The target is a DUF3617 family protein from Alphaproteobacteria.

Target sequence: MFGQLRPGTWGIRERGEDRARRVCLRSERDLVQLRHRGQSCRRIVIEDNASAATIQYSCGGSGYGRTSIRRESPDLVQLRTDGFDGGAPFSFEAEGRRVGDCR

Starting minibinder: STPSMLLRFLKIQAKNIKKFDPEISNETIEIRKLAKKVFAGEKSLAKKVKKASRKLMKKIEKAMKTAGEELKFFLEFLHQTLKSLVEYLSQ

Here is the predicted structure of the unmutated complex.
């Protein structure tokens, strides 16, 4: 699935939010670990095919999560991520859309 | 909510572990059933859930010493979820 996504800057808009947050898509973790960005976490692939992926990840004491991503096009994904940021639960859906090059 | 996320992750972890260790998977499902009752109002079961969770966490710690990489990773997730459950029920 991730090899089917166009590299570049992606706008990630959480359901219910007006603005997208920008992410430079360098690797799969940039879409998987939205609440644990920049952390080196262990990951396991639950499912990964041409149109969908589900990844579980653990950042030790900083928390853990599960992210499901469905690819609608090389430039468009729908994702859901659930987990714990430390002790605080998170659960949200988001749309990711490629908006340009990084920089 | 925290209760709904804990129940969701217990179900997910049990499913992931089933093909590797059906005993731990079954114990996880049983803890989930009891936790669901506690969250629905049967608060007298909270001590039983915490005790079972801590016992399973110790079994998991032992199992991780000999587990292959994939099973060890799933066991780590389950351990984290059980710890979160015990902490939540201890508030």
């Amino acid at each position: 699935m991730f090899g089917q996504l166009r590299p570049g800057t992606w706008g990630i808009r959480e359901r219910g939010e007006d603005r997208a947050r920008r992410v430079c898509l360098r690797s799969e973790r940039d879409l998987v670990q939205l609440r644990h960005r920049g952390q080196s976490c262990r990951r396991i692939v639950i499912e990964d095919n041409a149109s969908a992926a589900t990844i579980q990840y653990s950042c030790g004491g900083s928390g853990y999560g599960r992210t499901s991503i469905r690819r609608e096009s090389p430039d468009l994904v729908q994702l859901r991520t659930d987990g714990f940021d430390g002790g605080a639960p998170f659960s949200f859906e988001a749309e990711g859309r490629r908006v340009g090059d990084c920089r | 909510s925290t209760p709904s996320m804990l129940l969701r992750f217990l179900k997910i972890q049990a499913k992931n572990i089933k093909k590797f260790d059906p005993e731990i998977s079954n114990e996880t499902i049983e803890i989930r059933k009891l936790a669901k009752k506690v969250f629905a109002g049967e608060k007298s079961l909270a001590k039983k859930v915490k005790k079972a969770s801590r016992k399973l966490m110790k079994k998991i710690e032992k199992a991780m010493k000999t587990a292959g990489e994939e099973l060890k990773f799933f066991l780590e997730f389950l351990h984290q979820t059980l710890k979160s459950l015990v902490e939540y029920l201890s508030q």

All structures and binding outcomes here are computed, and none has been measured.

The first design, Arg32Lys/Lys48Glu/Phe73Ile, is a better predicted binder than the starting sequence. On binder helix 4, Phe73 lies against the target's Arg42, Arg43 and Ile44, whereas the smaller Ile73 rests on Ile44 alone. Positions 32 and 48 make no steady contact, so aliphatic packing at 73 is a plausible cause, though it is not isolated. This design becomes the parent sequence.

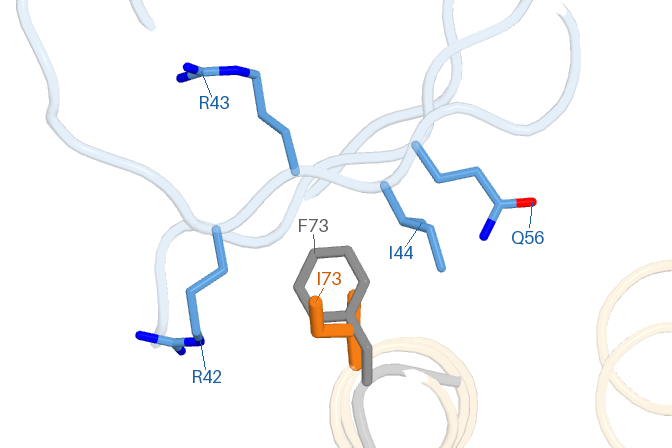
Phe73Ile near target Arg42, Arg43, Ile44 and Gln56, with the old side chain gray, the new one orange and target residues blue. Each close-up shows one of several predicted models, with close polar atoms joined by dashes; only those that persist from model to model count as bonds in the text.

With Arg8Gln/Ile12Met/Gln80Leu, predicted binding is weaker than for the parent sequence. On helix 1, Gln8 gives up the salt bridge to target Asp82, while Met12 adds contact with Gln56. On helix 4, Leu80 still touches target Tyr64 but cannot replace the glutamine's hydrogen bonds to Ser58 and nearby backbone. The polar losses probably outweigh the added packing.

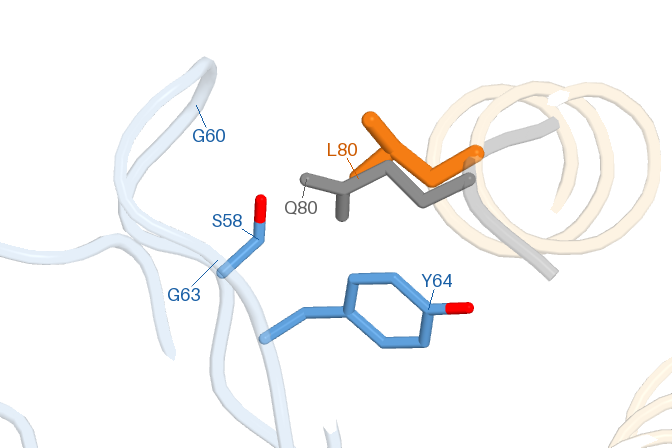
Gln80Leu with target Ser58, Gly60, Gly63 and Tyr64.

Met5Lys/Phe77Val is computed to be unfavorable. Lys5 gains a salt bridge to target Asp82, but Val77 on helix 4 reaches only Tyr64, where phenylalanine also covered Gln56 and Gly65. Glycine leaves the target's strand exposed, and valine may be too short to cover it.

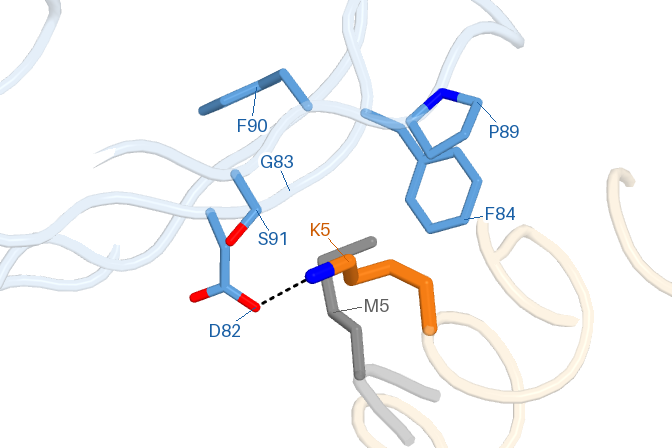
Met5Lys with target Asp82, Gly83, Phe84, Pro89, Phe90 and Ser91.

Met5Ala/Phe9His/Asn16Tyr is predicted to destabilize the complex greatly. Ala5 loses methionine's packing on target Asp82, Gly83 and Phe84. His9 hydrogen-bonds to target backbone but leaves Tyr64 and Arg66, and Tyr16 settles on Ile46 and Arg66. The binder shifts and Gln80 loses hydrogen bonds, so remodelling helix 1 seems to cost helix 4 as well.

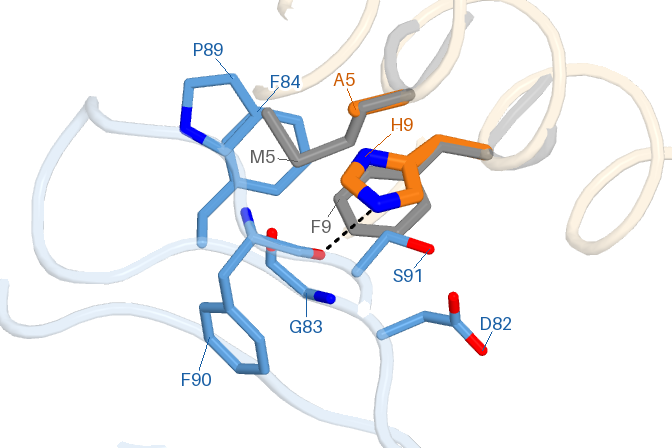
Phe9His and Met5Ala with target Asp82, Gly83, Phe84, Pro89, Phe90 and Ser91, the old binder laid onto the new pose.

Met5Glu/Phe9Val is a far poorer predicted binder. Glu5 hydrogen-bonds to target Ser68 but brings its negative charge close to Asp82. As the binder moves, Val9 ends up on Ile46, away from the patch phenylalanine covered. Repulsion and the missing ring could both contribute.

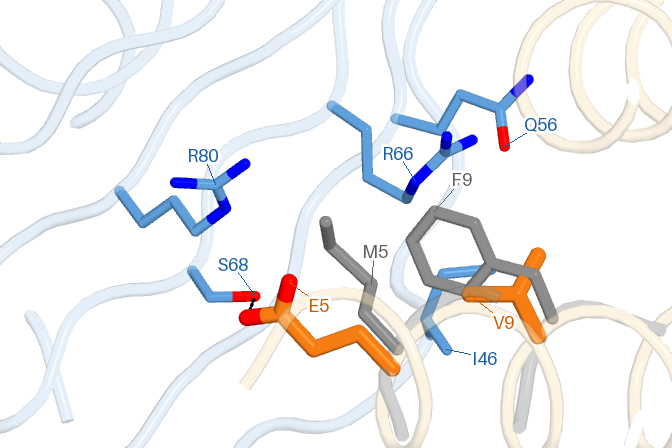
Met5Glu and Phe9Val with target Ile46, Gln56, Arg66, Ser68 and Arg80, the old binder laid onto the new pose.

For Leu6Tyr/Glu76Lys, predicted binding is weaker. Leu6 packs against target Phe84, a contact Tyr6 does not keep. On helix 4, reversing the charge at 76 removes the salt bridge to target Arg42, and the lysine lies on Tyr64 in an altered pose. A positive side chain probably suits this spot less well than an acid.

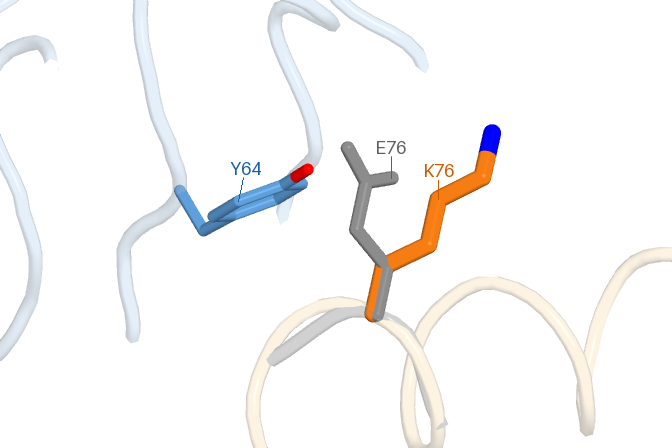
Glu76Lys with target Tyr64, the old binder laid onto the new pose.

Arg8Tyr/Phe9Leu/Phe77Leu is computed to be unfavorable. Tyr8 only grazes target Asp82, with no salt bridge. Leu9 touches just Phe84, and Leu77 trades Gly65 for Ser58. Leucine stays hydrophobic, but may cover these strands less well than a flat ring.

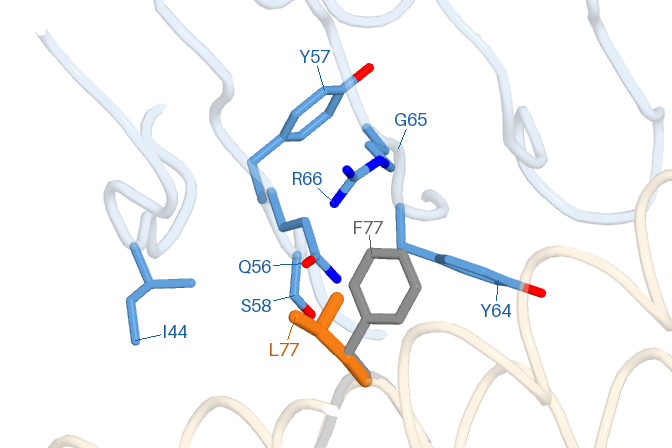
Phe77Leu with target Ile44, Gln56, Tyr57, Ser58, Tyr64, Gly65 and Arg66.

Leu6Gln/Phe74Met/Glu76Thr is predicted to destabilize the complex severely. The parent sequence has Leu6 on target Phe84, Phe74 on Ile44 and Ile46, and Glu76 paired with Arg42. The variant cannot be placed reliably, so its contacts are unknown and the loss cannot be apportioned.

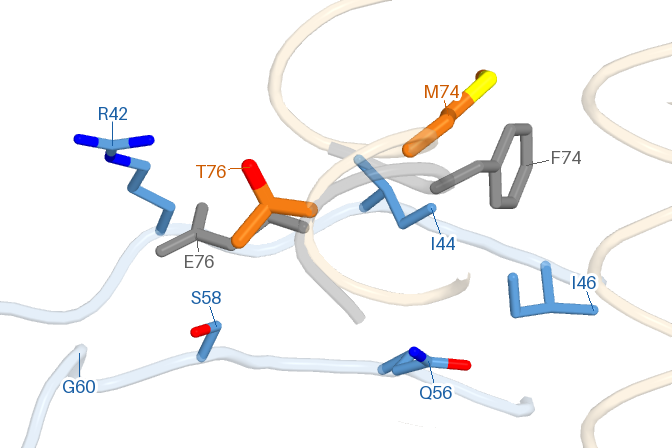
Phe74Met and Glu76Thr with target Arg42, Ile44, Ile46, Gln56, Ser58 and Gly60.

With Lys11Glu/Met64Leu/Phe77Tyr, predicted binding is stronger. Binder positions 11 and 64 make no steady contact. Tyr77 keeps the ring's packing on target Gln56, Tyr64 and Gly65, extends it to Gly83 and Phe84, and hydrogen-bonds to the backbone of Asp82 and Gly83. That added polar anchor is the likeliest explanation, though the pose also changes, moving Met5 onto target Pro89 and Phe90. All three mutations enter the parent sequence.

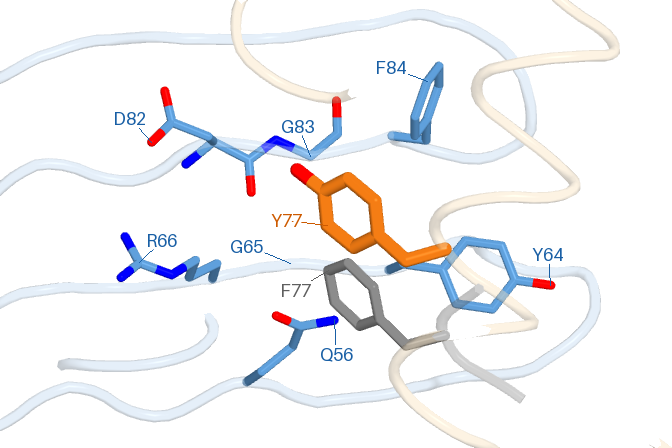
Phe77Tyr with target Gln56, Tyr64, Gly65, Arg66, Asp82, Gly83 and Phe84.

Phe9Asn/Glu69Leu/Glu76Ser is computed to be highly unfavorable. It removes the ring lying on target Asp82, Gly83 and Phe84, along with both glutamates that pair with Arg42. No dependable pose emerges, perhaps because both contacting helices lose an anchor.

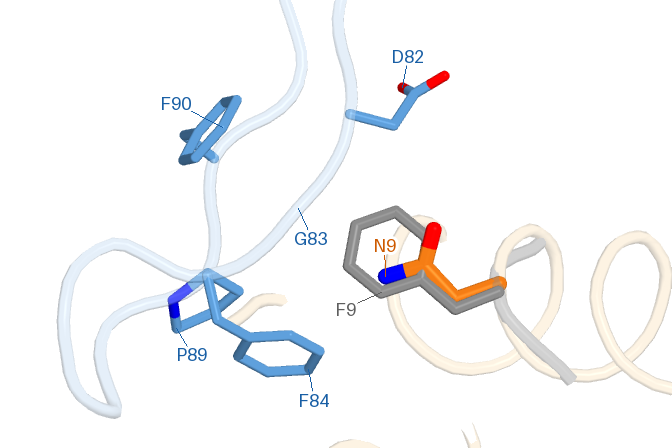
Phe9Asn with target Asp82, Gly83, Phe84, Pro89 and Phe90, the variant laid onto the earlier design's pose.

Arg8Gln/Ile73Ala/Glu76Tyr is a much poorer predicted binder. Gln8 leaves target Asp82, and Ala73 loses Arg43 and Gln56. Tyr76 leans on Arg42 but replaces neither the salt bridge nor the hydrogen bond to Ser58. The binder shifts, plausibly because its charge pairs are gone.

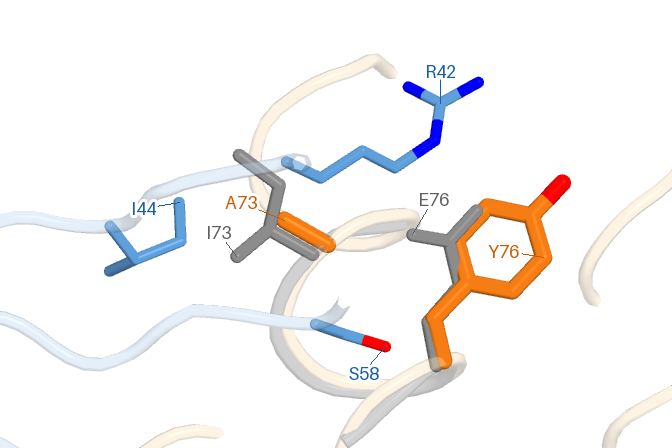
Ile73Ala and Glu76Tyr with target Arg42, Ile44 and Ser58, the old binder laid onto the new pose.

For Met5Phe/Glu76Asp, predicted binding is much weaker. Phe5 keeps target Pro89 and Ser91 but loses Phe90. Asp76 has the same charge as glutamate, yet holds none of its contacts with Arg42, Ser58 and Tyr64, suggesting that reach matters too. Tyr77 also loses its hold on Gly83.

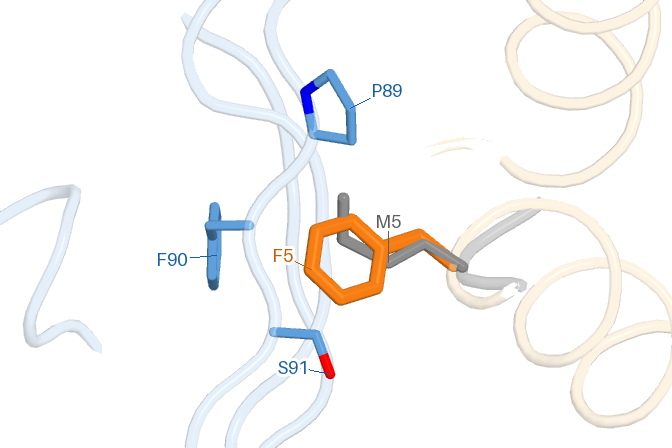
Met5Phe with target Pro89, Phe90 and Ser91.

Ala52Lys/Thr81Ser/Val86Ile leaves predicted binding about the same. Ser81 on helix 4 touches target Phe84 as threonine does, so the methyl group appears dispensable, and binder positions 52 and 86 form no lasting contact. The parent sequence is retained.

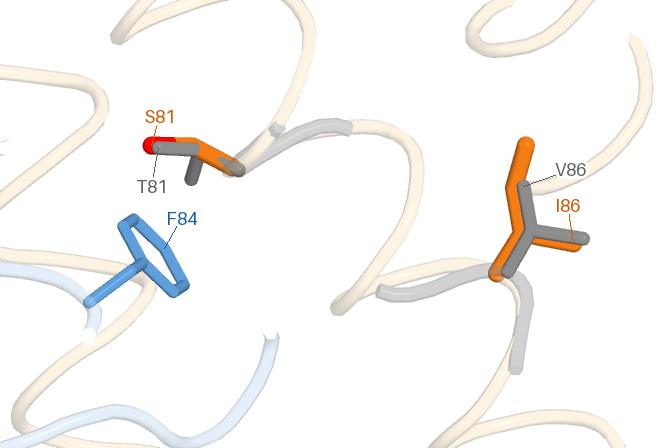
Thr81Ser and Val86Ile with target Phe84.

Asn16Ser/Lys72Gln is predicted to stabilize the complex. On helix 1, Ser16 hydrogen-bonds to target Arg66, where asparagine bonded to Gln56. On helix 4, neutral Gln72 removes a positive charge beside Arg42, and Ile73 gains a backbone hydrogen bond to Gln56. Less repulsion and the new bonds could each help. Both mutations join the parent sequence.

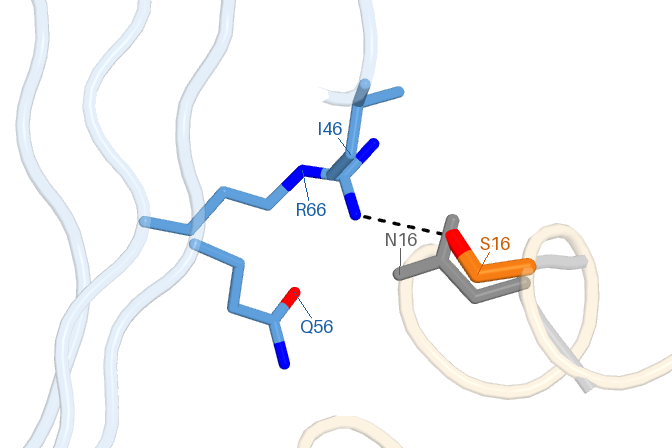
Asn16Ser with target Ile46, Gln56 and Arg66.

Glu76Val/Gln80Arg is computed to be strongly unfavorable. Neither new side chain engages the target steadily. Valine cannot reproduce glutamate's bonds to Arg42 and Ser58, and the arginine gives up glutamine's packing on Tyr64 and Phe84, which probably loosens helix 4.

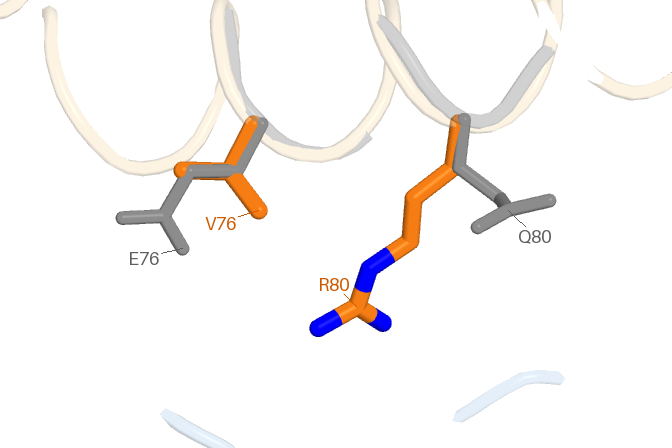
Gln80Arg and Glu76Val, the old binder laid onto the new pose, with no target residue close enough to draw.

Thr2Asp/Ile12Thr/Glu69Leu is computed to be roughly neutral and is not carried forward. Thr12 packs on target Arg66 as isoleucine does, while positions 2 and 69 barely meet the target before or after. This tolerance suggests that Glu69Leu was not the main problem in Phe9Asn/Glu69Leu/Glu76Ser, although the parent sequence differed then.

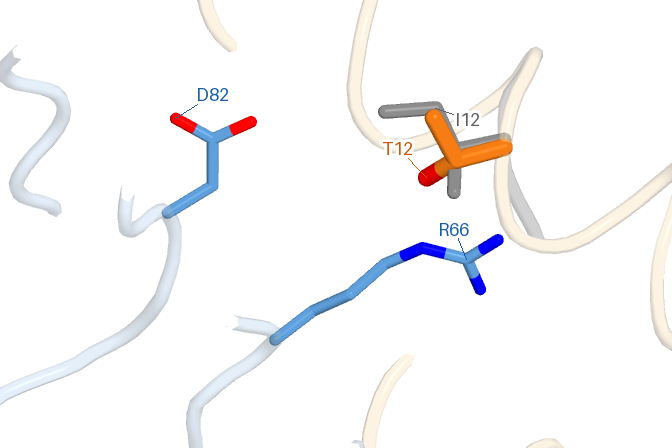
Ile12Thr with target Arg66 and Asp82.

With Ile73Ser/Tyr77Asn/Thr81Asn, predicted binding is far weaker. Ser73 keeps only target Arg42. Asn77 and Asn81 hydrogen-bond to Ser58 and Tyr64 respectively, but tyrosine's backbone bonds and most of its packing disappear, and the binder repositions. Small polar groups seem unable to replace the lost bulk.

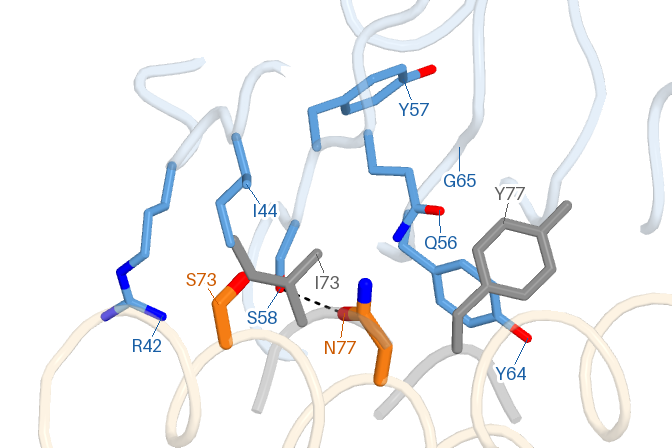
Tyr77Asn and Ile73Ser with target Arg42, Ile44, Gln56, Tyr57, Ser58, Tyr64 and Gly65.

Ile12Leu/Glu76Trp is a far poorer predicted binder. No pose is trustworthy enough to read contacts from. Leucine is a conservative replacement for the isoleucine on target Arg66, so suspicion falls on the bulky, uncharged tryptophan, which cannot form a salt bridge with Arg42.

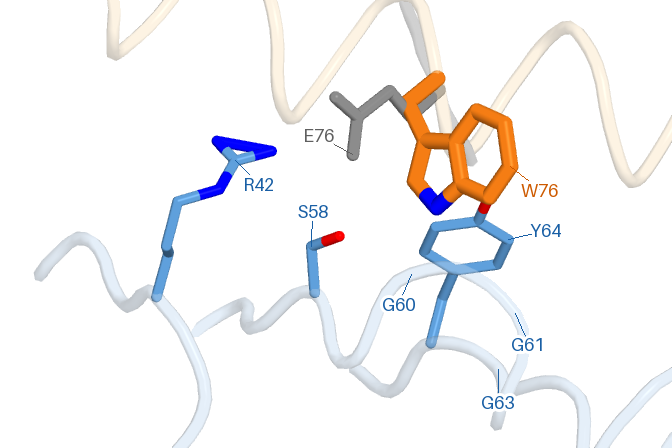
Glu76Trp with target Arg42, Ser58, Gly60, Gly61, Gly63 and Tyr64, the variant laid onto the earlier design's pose.

The best design overall combines Arg32Lys/Lys48Glu/Phe73Ile, Lys11Glu/Met64Leu/Phe77Tyr and Asn16Ser/Lys72Gln. It is a far better predicted binder than the starting sequence, with a confidently modelled interface.

Final sequence: STPSMLLRFLEIQAKSIKKFDPEISNETIEIKKLAKKVFAGEKSLAKEVKKASRKLMKKIEKALKTAGEELQIFLEYLHQTLKSLVEYLSQ

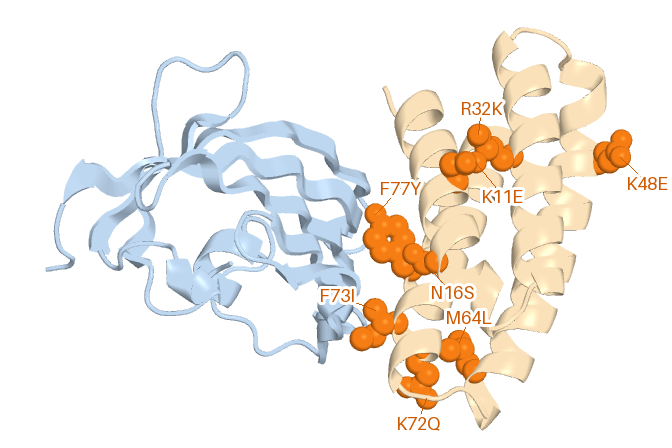
The final complex, target pale blue and binder pale orange, with side chains that differ from the start as orange spheres.

The predictions favor a binder that lays helices 1 and 4 across the target's strands. On helix 4, they favor tyrosine at 77, covering target Tyr64 and Gly65 while bonding to the Asp82 and Gly83 backbone, and glutamate at 76, reaching Arg42 and Ser58. Every design that replaces Glu76 fares worse, even with aspartate, although each carries other mutations too. Hydrophobic Ile73 and Phe74 cover target Ile44, Gln80 rests on Tyr64 and Phe84, and a neutral residue at 72 avoids repelling Arg42.

On helix 1, they favor phenylalanine at 9 over target Gly83 and Phe84, methionine at 5 against Pro89 and Phe90, leucine at 6 against Phe84, and arginine at 8 paired with Asp82. A small polar residue at 16 can bond to Arg66. Binder positions 2, 12, 69 and 81 tolerate some change. The predictions argue against removing the rings at 9 and 77, shortening or neutralizing the acid at 76, and placing positive charge near target Arg42.